# Fitting a nanobody to the helices of a PhoU domain protein

The starting design was a nanobody modelled against a helical face of a PhoU domain-containing protein from Candidatus Berkelbacteria. Every structure and binding effect described here was computed, and none was measured.

Target sequence: MTKERIIIESMASDLKRVCLGLERKSDKMAERFLAEAEKRRNEAVSIALPNYIKDILDKVSFLRNNIHQSRAAEDCLMYSVLLQNFARRK

Starting nanobody: QVQLVETGGGLVQAGGSLRLSCAASGNYEGIYIMGWFRQAPGKQRELVAAISSIISTLYADSVKGRFTISRDNTKGSVYLQMNSLKPEDTAVYYCAAAGGFFTESAFDYWGRGTQVTVSS

Modelled complex:
Amino acid sequence: MTKERIIIESMASDLKRVCLGLERKSDKMAERFLAEAEKRRNEAVSIALPNYIKDILDKVSFLRNNIHQSRAAEDCLMYSVLLQNFARRK
Amino acid sequence: QVQLVETGGGLVQAGGSLRLSCAASGNYEGIYIMGWFRQAPGKQRELVAAISSIISTLYADSVKGRFTISRDNTKGSVYLQMNSLKPEDTAVYYCAAAGGFFTESAFDYWGRGTQVTVSS
């Protein structure tokens, strides 16, 4: 409902799709949704957020450099779940 | 229902170590994330560390390099090794668990907490 909730939920959805793209070995899907997640991250930096959510924003900002690591898909999923749980607490 | 029980809290001198344990019971098979939150008097509860059922971890900046979270999925247990403790780490530490992709709620399951007190 709030603008802040929409931004965080959208980023969670984008990161889940990055995970799916990586699992399907679809570079186009992973890149498409990584770019969307980066946009949402940039929108979120001005929001008053708990420290662990700010840490996730930082991890998203470095995700492009780490995208080929074996853990990348699962990290995206973990971040997606944490972001979604935070946003829906409100 | 899932029930979480913390053990391992206590009083320790600054620079010391403690190991917290959290045991899950009940239908914990659907738990994706387990973690530790802490709450000092007059402050909001904050995430300390979280671990997925697979490989991912997340630590608060204030504890990185000092605390290590680990998990035994076969026992439904999570552990927090706390080294180089500081008085600022004094808080009640809560074990918490969250379901996987399809839950809409935050951390649904919470332990009662265990007191950690770090004296200078």

Residues are numbered sequentially along each chain, without an antibody scheme. The nanobody's first binding loop, CDR1, laid Tyr32 and Ile33 over a hydrophobic patch formed by target Leu77, Met78, Val81 and Leu82. In CDR2, Ser52 and Ser56 hydrogen-bonded to an acidic site at target Glu74 and Asp75. CDR3 contributed Phe101 and Phe107, while the nanobody's Leu47 and Leu58 rested on target Tyr52.

Each design mutated the template, meaning the best nanobody so far.

## The hydrophobic patch and its rim

The first design combined I55R, F101D and S105G. Ile55 had lain against target Arg71 and Glu74, Phe101 against Lys16 and Leu77, and Ser105 had grazed Asn85. Predicted binding was about the same, so the template stayed. Neither Arg55 nor Asp101 found a steady partner, but the nanobody's Ser53 gained a hydrogen bond to target Glu74, which may have helped offset the losses.

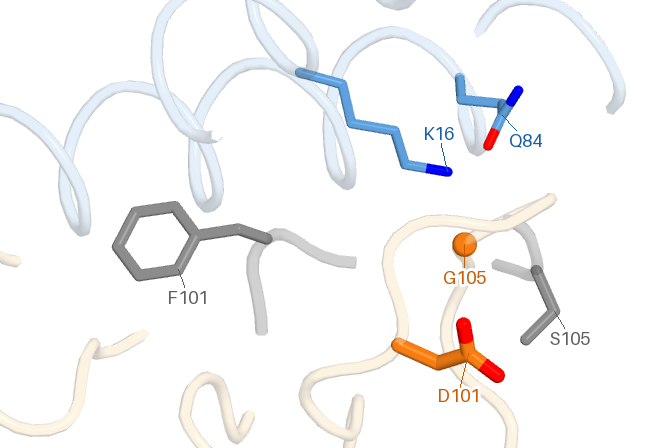
S105G and F101D near target Lys16 and Gln84, with the old binder laid onto the new pose, old side chains in gray, new ones in orange and target residues in blue. These views use one predicted model apiece and draw its polar contacts as dashes; the text follows the consensus of the predictions, so the two can differ.

Next came Y32F, S56T and S105Y. Tyr32 had covered much of the patch and hydrogen-bonded to target Glu74 and the Met78 backbone, Ser56 had bonded to both acids, and Ser105 had sat near Asn85. The calculation had no clear preference, and the template was kept. Phe32 made no steady contact, Thr56 touched only target Met78, and Tyr105 reached Lys16. The original hydrogen bonds appeared replaceable in this pose.

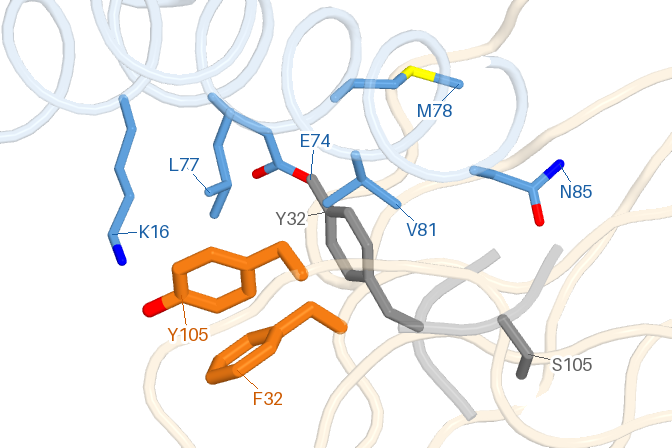
Y32F and S105Y with target Lys16, Glu74, Leu77, Met78, Val81 and Asn85.

Another design joined Y32F to S56L and F107Y, changing the same two hydrogen-bonding residues plus Phe107, which had touched target Leu82. It was far less likely to bind, by the model, and was dropped. No reliable pose emerged, so contacts could not explain why. Since Y32F had just been tolerated, the other two mutations were the likelier causes.

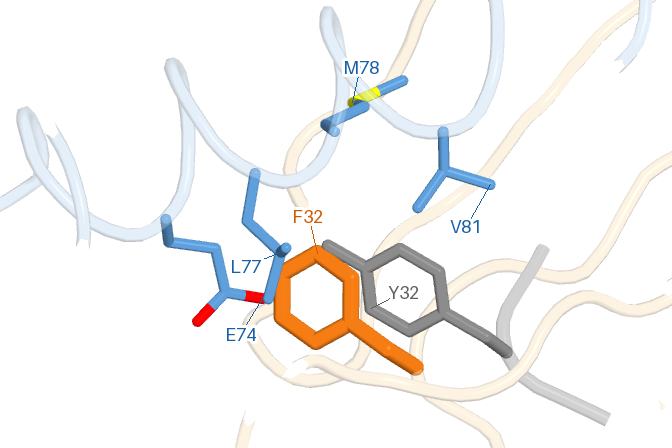
Y32F with target Glu74, Leu77, Met78 and Val81.

G99L and F101R replaced a glycine that skimmed target Val81 and the ring lying on Lys16 and Leu77. Predicted binding hardly moved, leaving the template in place. Arg101 formed salt bridges with target Glu23 and Glu74, while Leu99 found no lasting contact. Exposed charge pairs often gain little because both partners must shed water, and hydrogen bonds were also lost elsewhere.

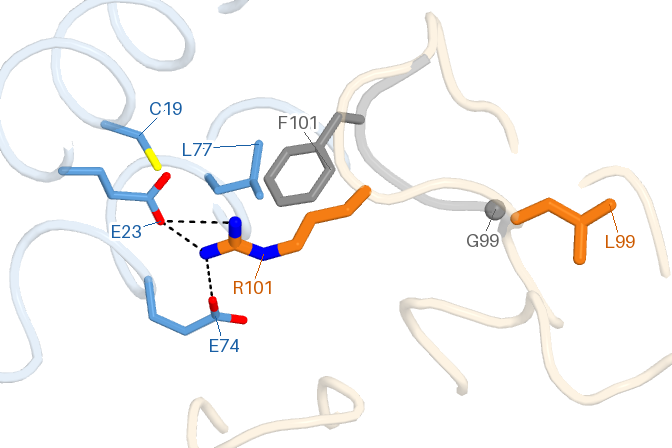
F101R and G99L with target Cys19, Glu23, Glu74 and Leu77, the old binder laid onto the new pose.

I54T, I55N and S105Q changed two isoleucines lying on target Glu74 and the serine near Asn85. The design was neither favored nor disfavored by the calculation and was not adopted. Thr54 hydrogen-bonded to target Glu74, but the nanobody's Ser56 lost its backbone bond to that acid and Asn55 had no steady partner, suggesting an even trade.

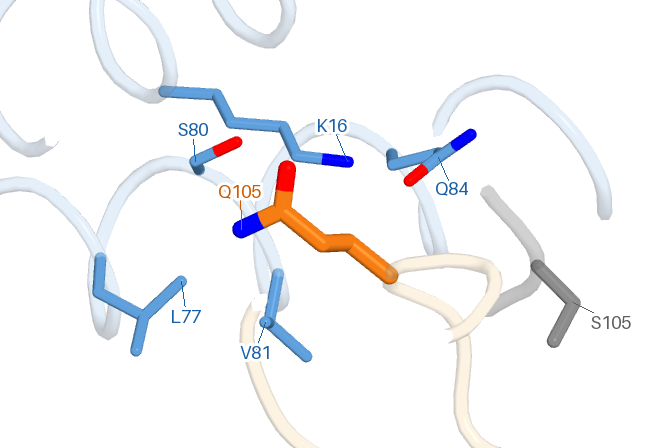
S105Q with target Lys16, Leu77, Ser80, Val81 and Gln84, the old binder laid onto the new pose.

Y32L and Y59F replaced the tyrosine on the patch and another that brushed target Asp55. The result was about as likely to bind, by the model, and the template stood. Leu32 touched only target Leu77, and Phe59 remained peripheral. Despite its many contacts, the nanobody's Tyr32 again looked dispensable.

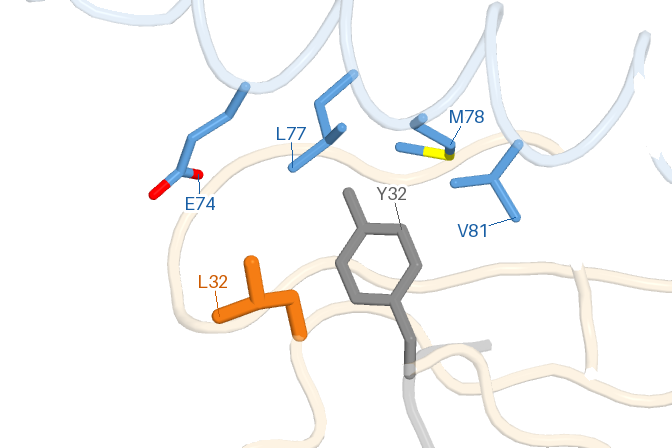
Y32L with target Glu74, Leu77, Met78 and Val81.

## The acidic site and the neighboring loops

S52N, I54K and E104T came together. Ser52 had hydrogen-bonded to target Glu74, Ile54 had leaned on the same acid, and Glu104 had just reached Arg88. Predicted binding was far stronger, and this design became the template.

Asn52 now bonded to target Asp75 and lay against Met78, Lys54 formed a salt bridge with Glu74, and the Thr104 backbone bonded to Lys16. The nanobody's Tyr32 gave up its hydrogen bonds. A longer polar side chain and a positive charge plausibly suited the two acids better, although no single mutation could be credited.

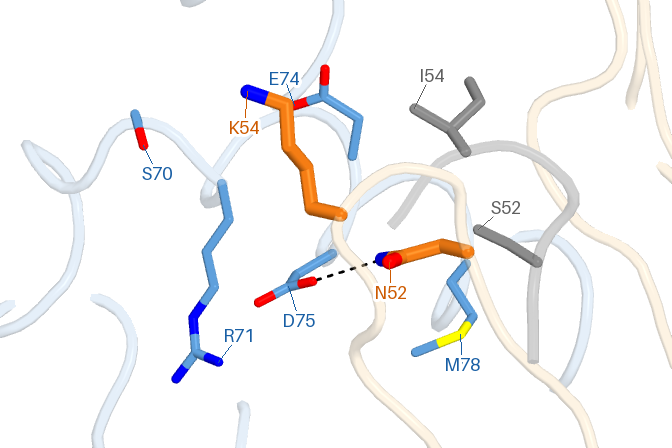
S52N and I54K with target Ser70, Arg71, Glu74, Asp75 and Met78.

Y32I, F101L and F107Y altered three aromatic residues. In this template, Tyr32 had touched target Leu77, Phe101 had met Cys19, Glu23 and Leu77, and Phe107 had covered Val81, Leu82 and Asn85. The design was heavily disfavored by the calculation and discarded. Ile32 still reached target Leu77, Leu101 shifted toward Lys16 and Leu20, and Tyr107 kept the same neighbors. These contacts explained little, but F107Y had now featured in two large losses, perhaps because its hydroxyl fitted poorly beside the hydrophobic patch.

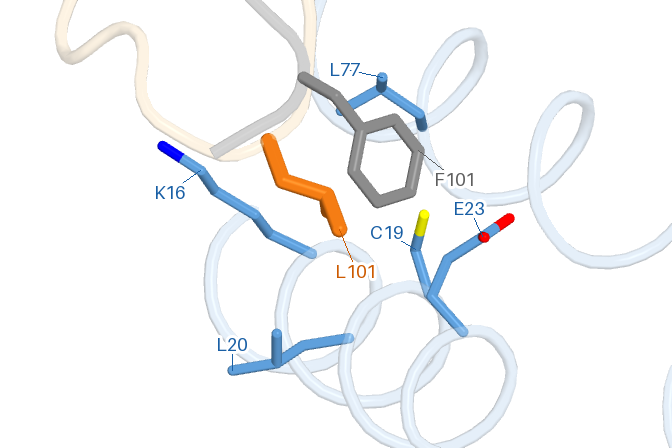
F101L with target Lys16, Cys19, Leu20, Glu23 and Leu77.

The next design carried I33V, N52I and S105P. Ile33 had spanned target Leu77, Met78 and Val81, Asn52 had bonded to Asp75, and Ser105 had made only glancing contacts. Predicted binding was much weaker, so the template held. Val33 and Pro105 each touched target Val81. Ile52 lay against target Glu74, Leu77 and Met78, but its side chain could not hydrogen-bond to Asp75, a likely part of the cost.

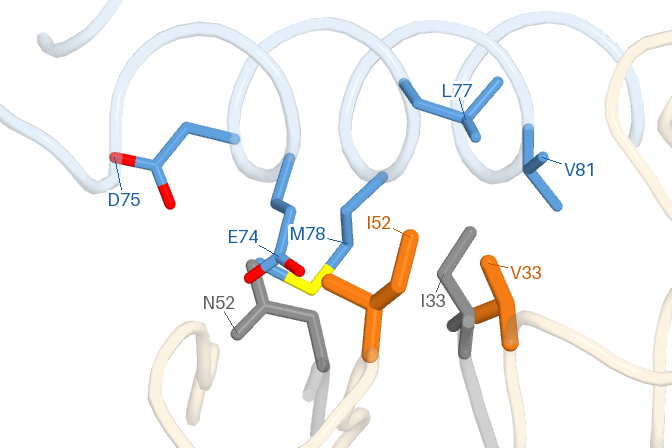
N52I and I33V with target Glu74, Asp75, Leu77, Met78 and Val81.

## Along CDR2 toward target Tyr52 and Lys59

S56H, L58M and T103Q changed a serine bonded to target Arg71 and Asp75, a leucine resting on target Tyr52 and Ile56, and a threonine near Lys16. By the model, this design was much less likely to bind, and it was set aside. His56 kept both hydrogen bonds, but Met58 left target Tyr52 and the whole pose shifted. The new side chains may have been hard to accommodate in the old orientation.

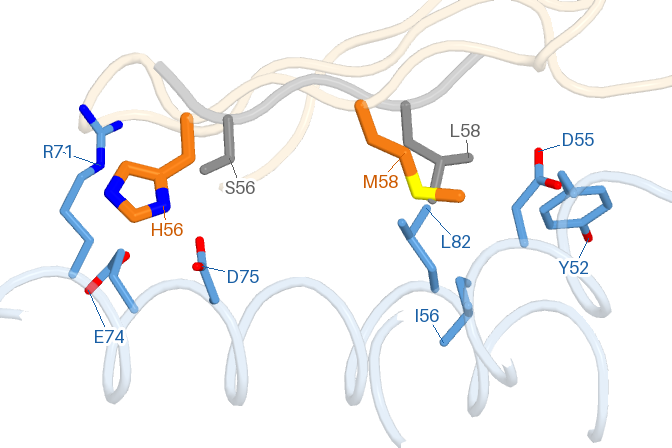
L58M and S56H with target Tyr52, Asp55, Ile56, Arg71, Glu74, Asp75 and Leu82.

S53R, L58I and A106L changed that same leucine and two small residues, Ser53 at the edge of target Glu74 and Ala106 near Val81 and Arg88. The calculation favored the design, which became the template. Arg53 made a salt bridge with target Glu74, Ile58 contacted target Tyr52, Lys59, Met78 and Leu82, and Leu106 settled against Gln84, Asn85 and Arg88. Both charge pairing and broader packing could have contributed.

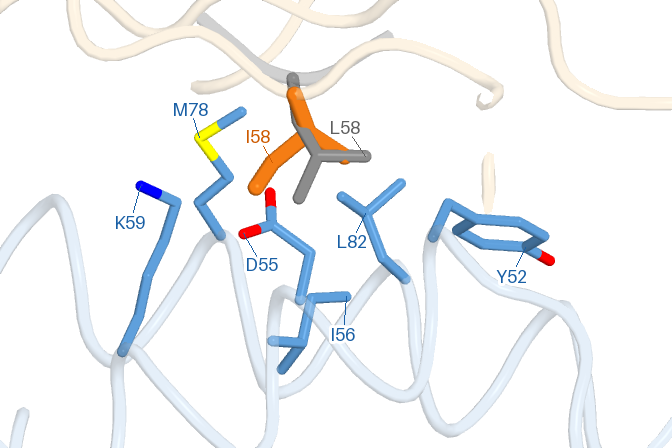
L58I with target Tyr52, Asp55, Ile56, Lys59, Met78 and Leu82.

K54R and I58L replaced the lysine lying along target Arg71 and Glu74 and the isoleucine bridging target Tyr52 and the patch. Predicted binding was weaker, and neither was kept. Arg54 added a hydrogen bond to target Ser70, while Leu58 traded target Lys59 and Met78 for Ile56. Isoleucine's branching may have fitted better, though the arginine could also have been responsible.

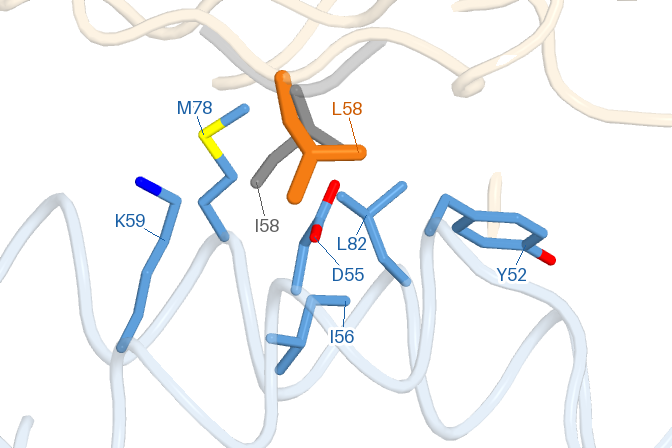
I58L with target Tyr52, Asp55, Ile56, Lys59, Met78 and Leu82.

N52R was then paired with I55L. Asn52 had bonded to target Asp75 and the Glu74 backbone, whereas Ile55 had scarcely reached Arg71. The pair was strongly disfavored by the calculation and dropped. There was no trustworthy pose to inspect, but arginine may have been too large for the asparagine's site, despite its complementary charge.

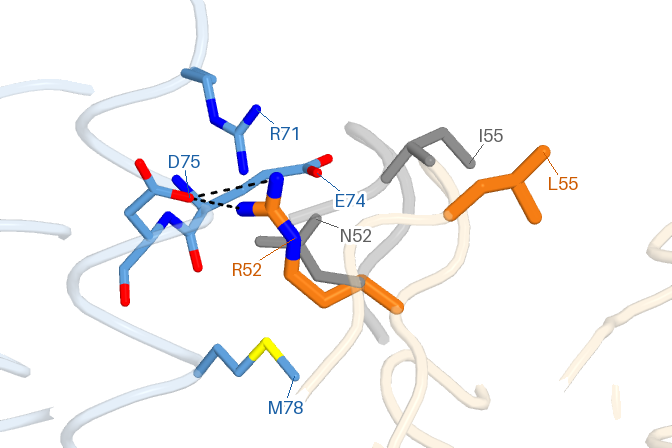
N52R and I55L with target Arg71, Glu74, Asp75 and Met78.

S56R, T103D and L106S changed the serine between target Arg71 and Asp75, the threonine near Lys16, and the leucine on Gln84, Asn85 and Arg88. Predicted binding stayed level, and the template remained. Arg56 gained a salt bridge to target Asp75 but approached the positive Lys59 and Arg71, while Ser106 made little contact. Gains and losses may have cancelled.

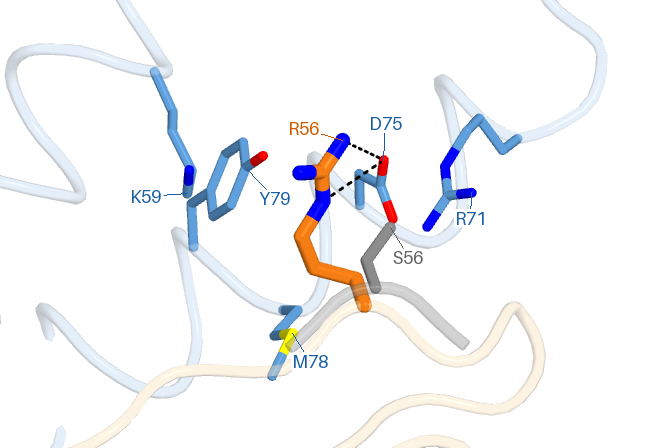
S56R with target Lys59, Arg71, Asp75, Met78 and Tyr79.

Y32F, K54R and S56E changed that serine again, along with the tyrosine on target Leu77 and the lysine on Arg71 and Glu74. The design was far less likely to bind, by the model, and was rejected. Phe32 and Arg54 kept the old contacts. Glu56 paired with target Lys59 and Arg71 but sat close to the negative Asp75. That repulsion may have mattered, although K54R had also appeared in an earlier loss.

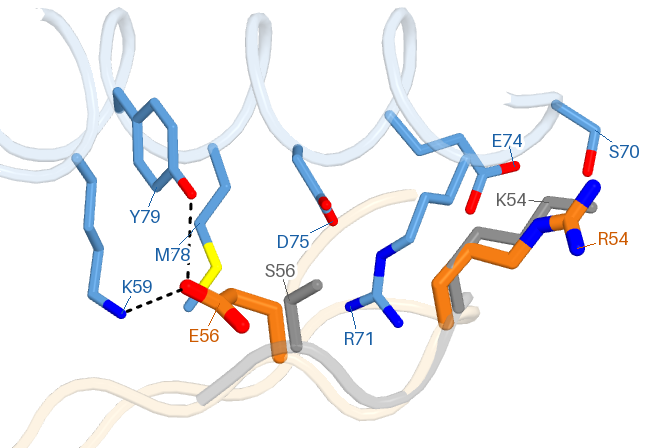
S56E and K54R with target Lys59, Ser70, Arg71, Glu74, Asp75, Met78 and Tyr79.

## CDR1 and the edge around target Lys16

Y32A and I33V shortened the tyrosine on target Leu77 and the isoleucine across Leu77, Met78 and Val81. Predicted binding was stronger, and both entered the template. Ala32 only skimmed the target, while Val33 retained Met78 and Val81. In CDR3, Phe101 and the Thr103 backbone gained contacts with target Lys16. A smaller CDR1 may have let the neighboring loop settle more favorably.

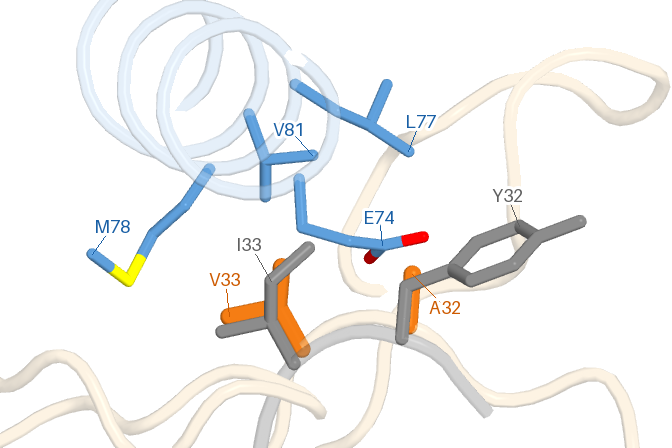
I33V and Y32A with target Glu74, Leu77, Met78 and Val81.

V33I, N52M and F101M replaced the valine on the patch, the asparagine bonded to target Glu74 and Asp75, and the ring on Lys16 and Leu20. The calculation sharply disfavored this design, so the template was kept. Ile33 moved to target Leu82, and Met101 preserved the old contacts. Met52 packed without hydrogen bonds, as isoleucine had, again suggesting that the asparagine's bonds mattered.

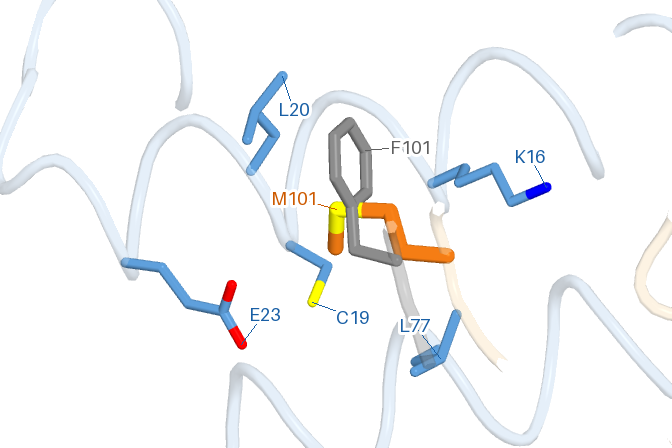
F101M with target Lys16, Cys19, Leu20, Glu23 and Leu77.

I51H, K54V and T103R changed an isoleucine grazing target Met78, the lysine on Arg71 and Glu74, and the threonine whose backbone bonded to Lys16. The design was less likely to bind, by the model, and was not retained. His51 stayed marginal, Val54 touched only target Glu74, and Arg103 had no steady partner. Losing either the positive charge beside that acid or the backbone bond could have explained the decline.

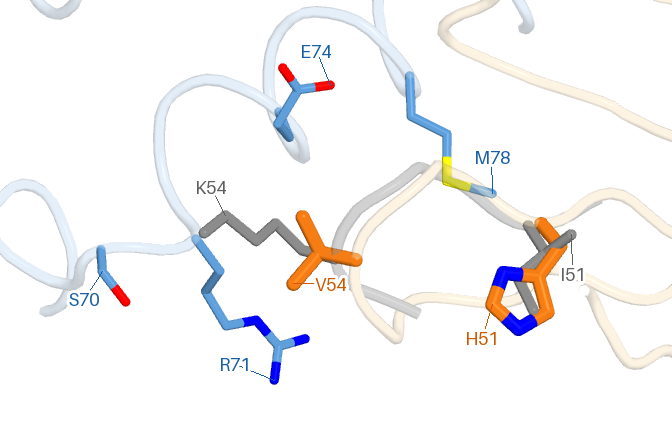
K54V and I51H with target Ser70, Arg71, Glu74 and Met78.

I55L and F101D replaced an isoleucine with no stable contact and the ring on target Lys16 and Leu20. Predicted binding was essentially unchanged, and the template stood. Neither new residue engaged the target, but the nanobody's Phe102 took over the contacts with Lys16 and Leu20, apparently compensating for its neighbor.

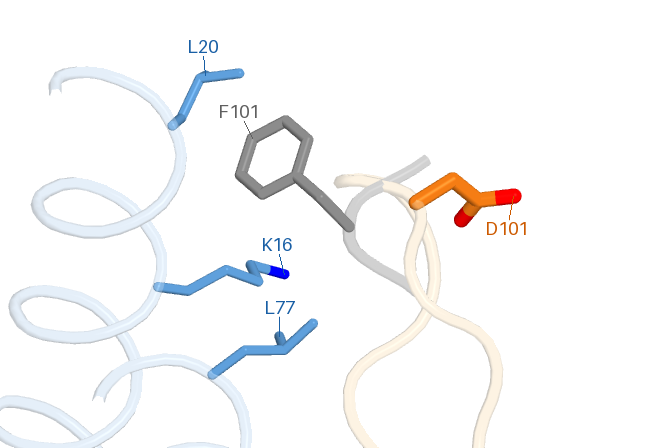
F101D with target Lys16, Leu20 and Leu77.

## The whole interface

The best design carried Y32A, I33V, S52N, S53R, I54K, L58I, E104T and A106L. Its predicted binding was far stronger than that of the starting nanobody, and its interface was modelled with confidence.

Final nanobody: QVQLVETGGGLVQAGGSLRLSCAASGNYEGIAVMGWFRQAPGKQRELVAAINRKISTIYADSVKGRFTISRDNTKGSVYLQMNSLKPEDTAVYYCAAAGGFFTTSLFDYWGRGTQVTVSS

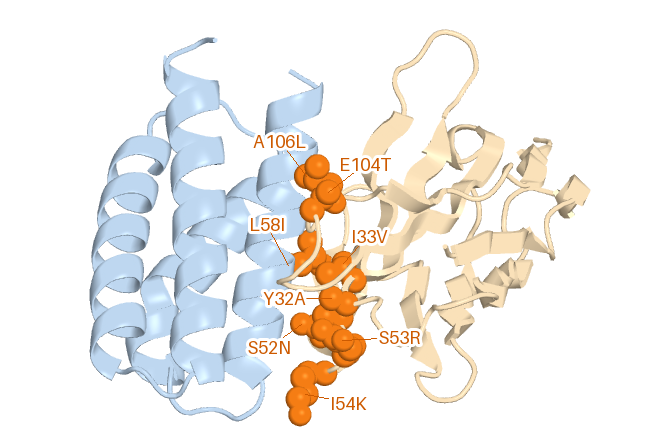
The final complex, with the target in pale blue, the nanobody in pale orange and side chains that differ from the start as orange spheres.

The predictions favored a polar, positively charged CDR2 against target Glu74 and Asp75. That meant a compact hydrogen-bonding asparagine at nanobody position 52, arginine at 53 and lysine at 54. Serine at 56 suited the mixed charges of target Arg71 and Asp75, although arginine was tolerated there in one combination.

Over the hydrophobic patch, the favored nanobody had small residues at 32 and 33, phenylalanine at 107, and Leu47 and Ile58 reaching across to target Tyr52. CDR3 held target Lys16 partly through its backbone, and nanobody positions 55, 101 and 105 accepted varied side chains in at least some designs.

The calculation disfavored designs that replaced the nanobody's Asn52 with a hydrophobic or bulky residue, exchanged Lys54 for arginine or valine, put leucine, histidine or glutamate at 56, or added a hydroxyl to Phe107. Because mutations always came in groups, each of these preferences remained an inference.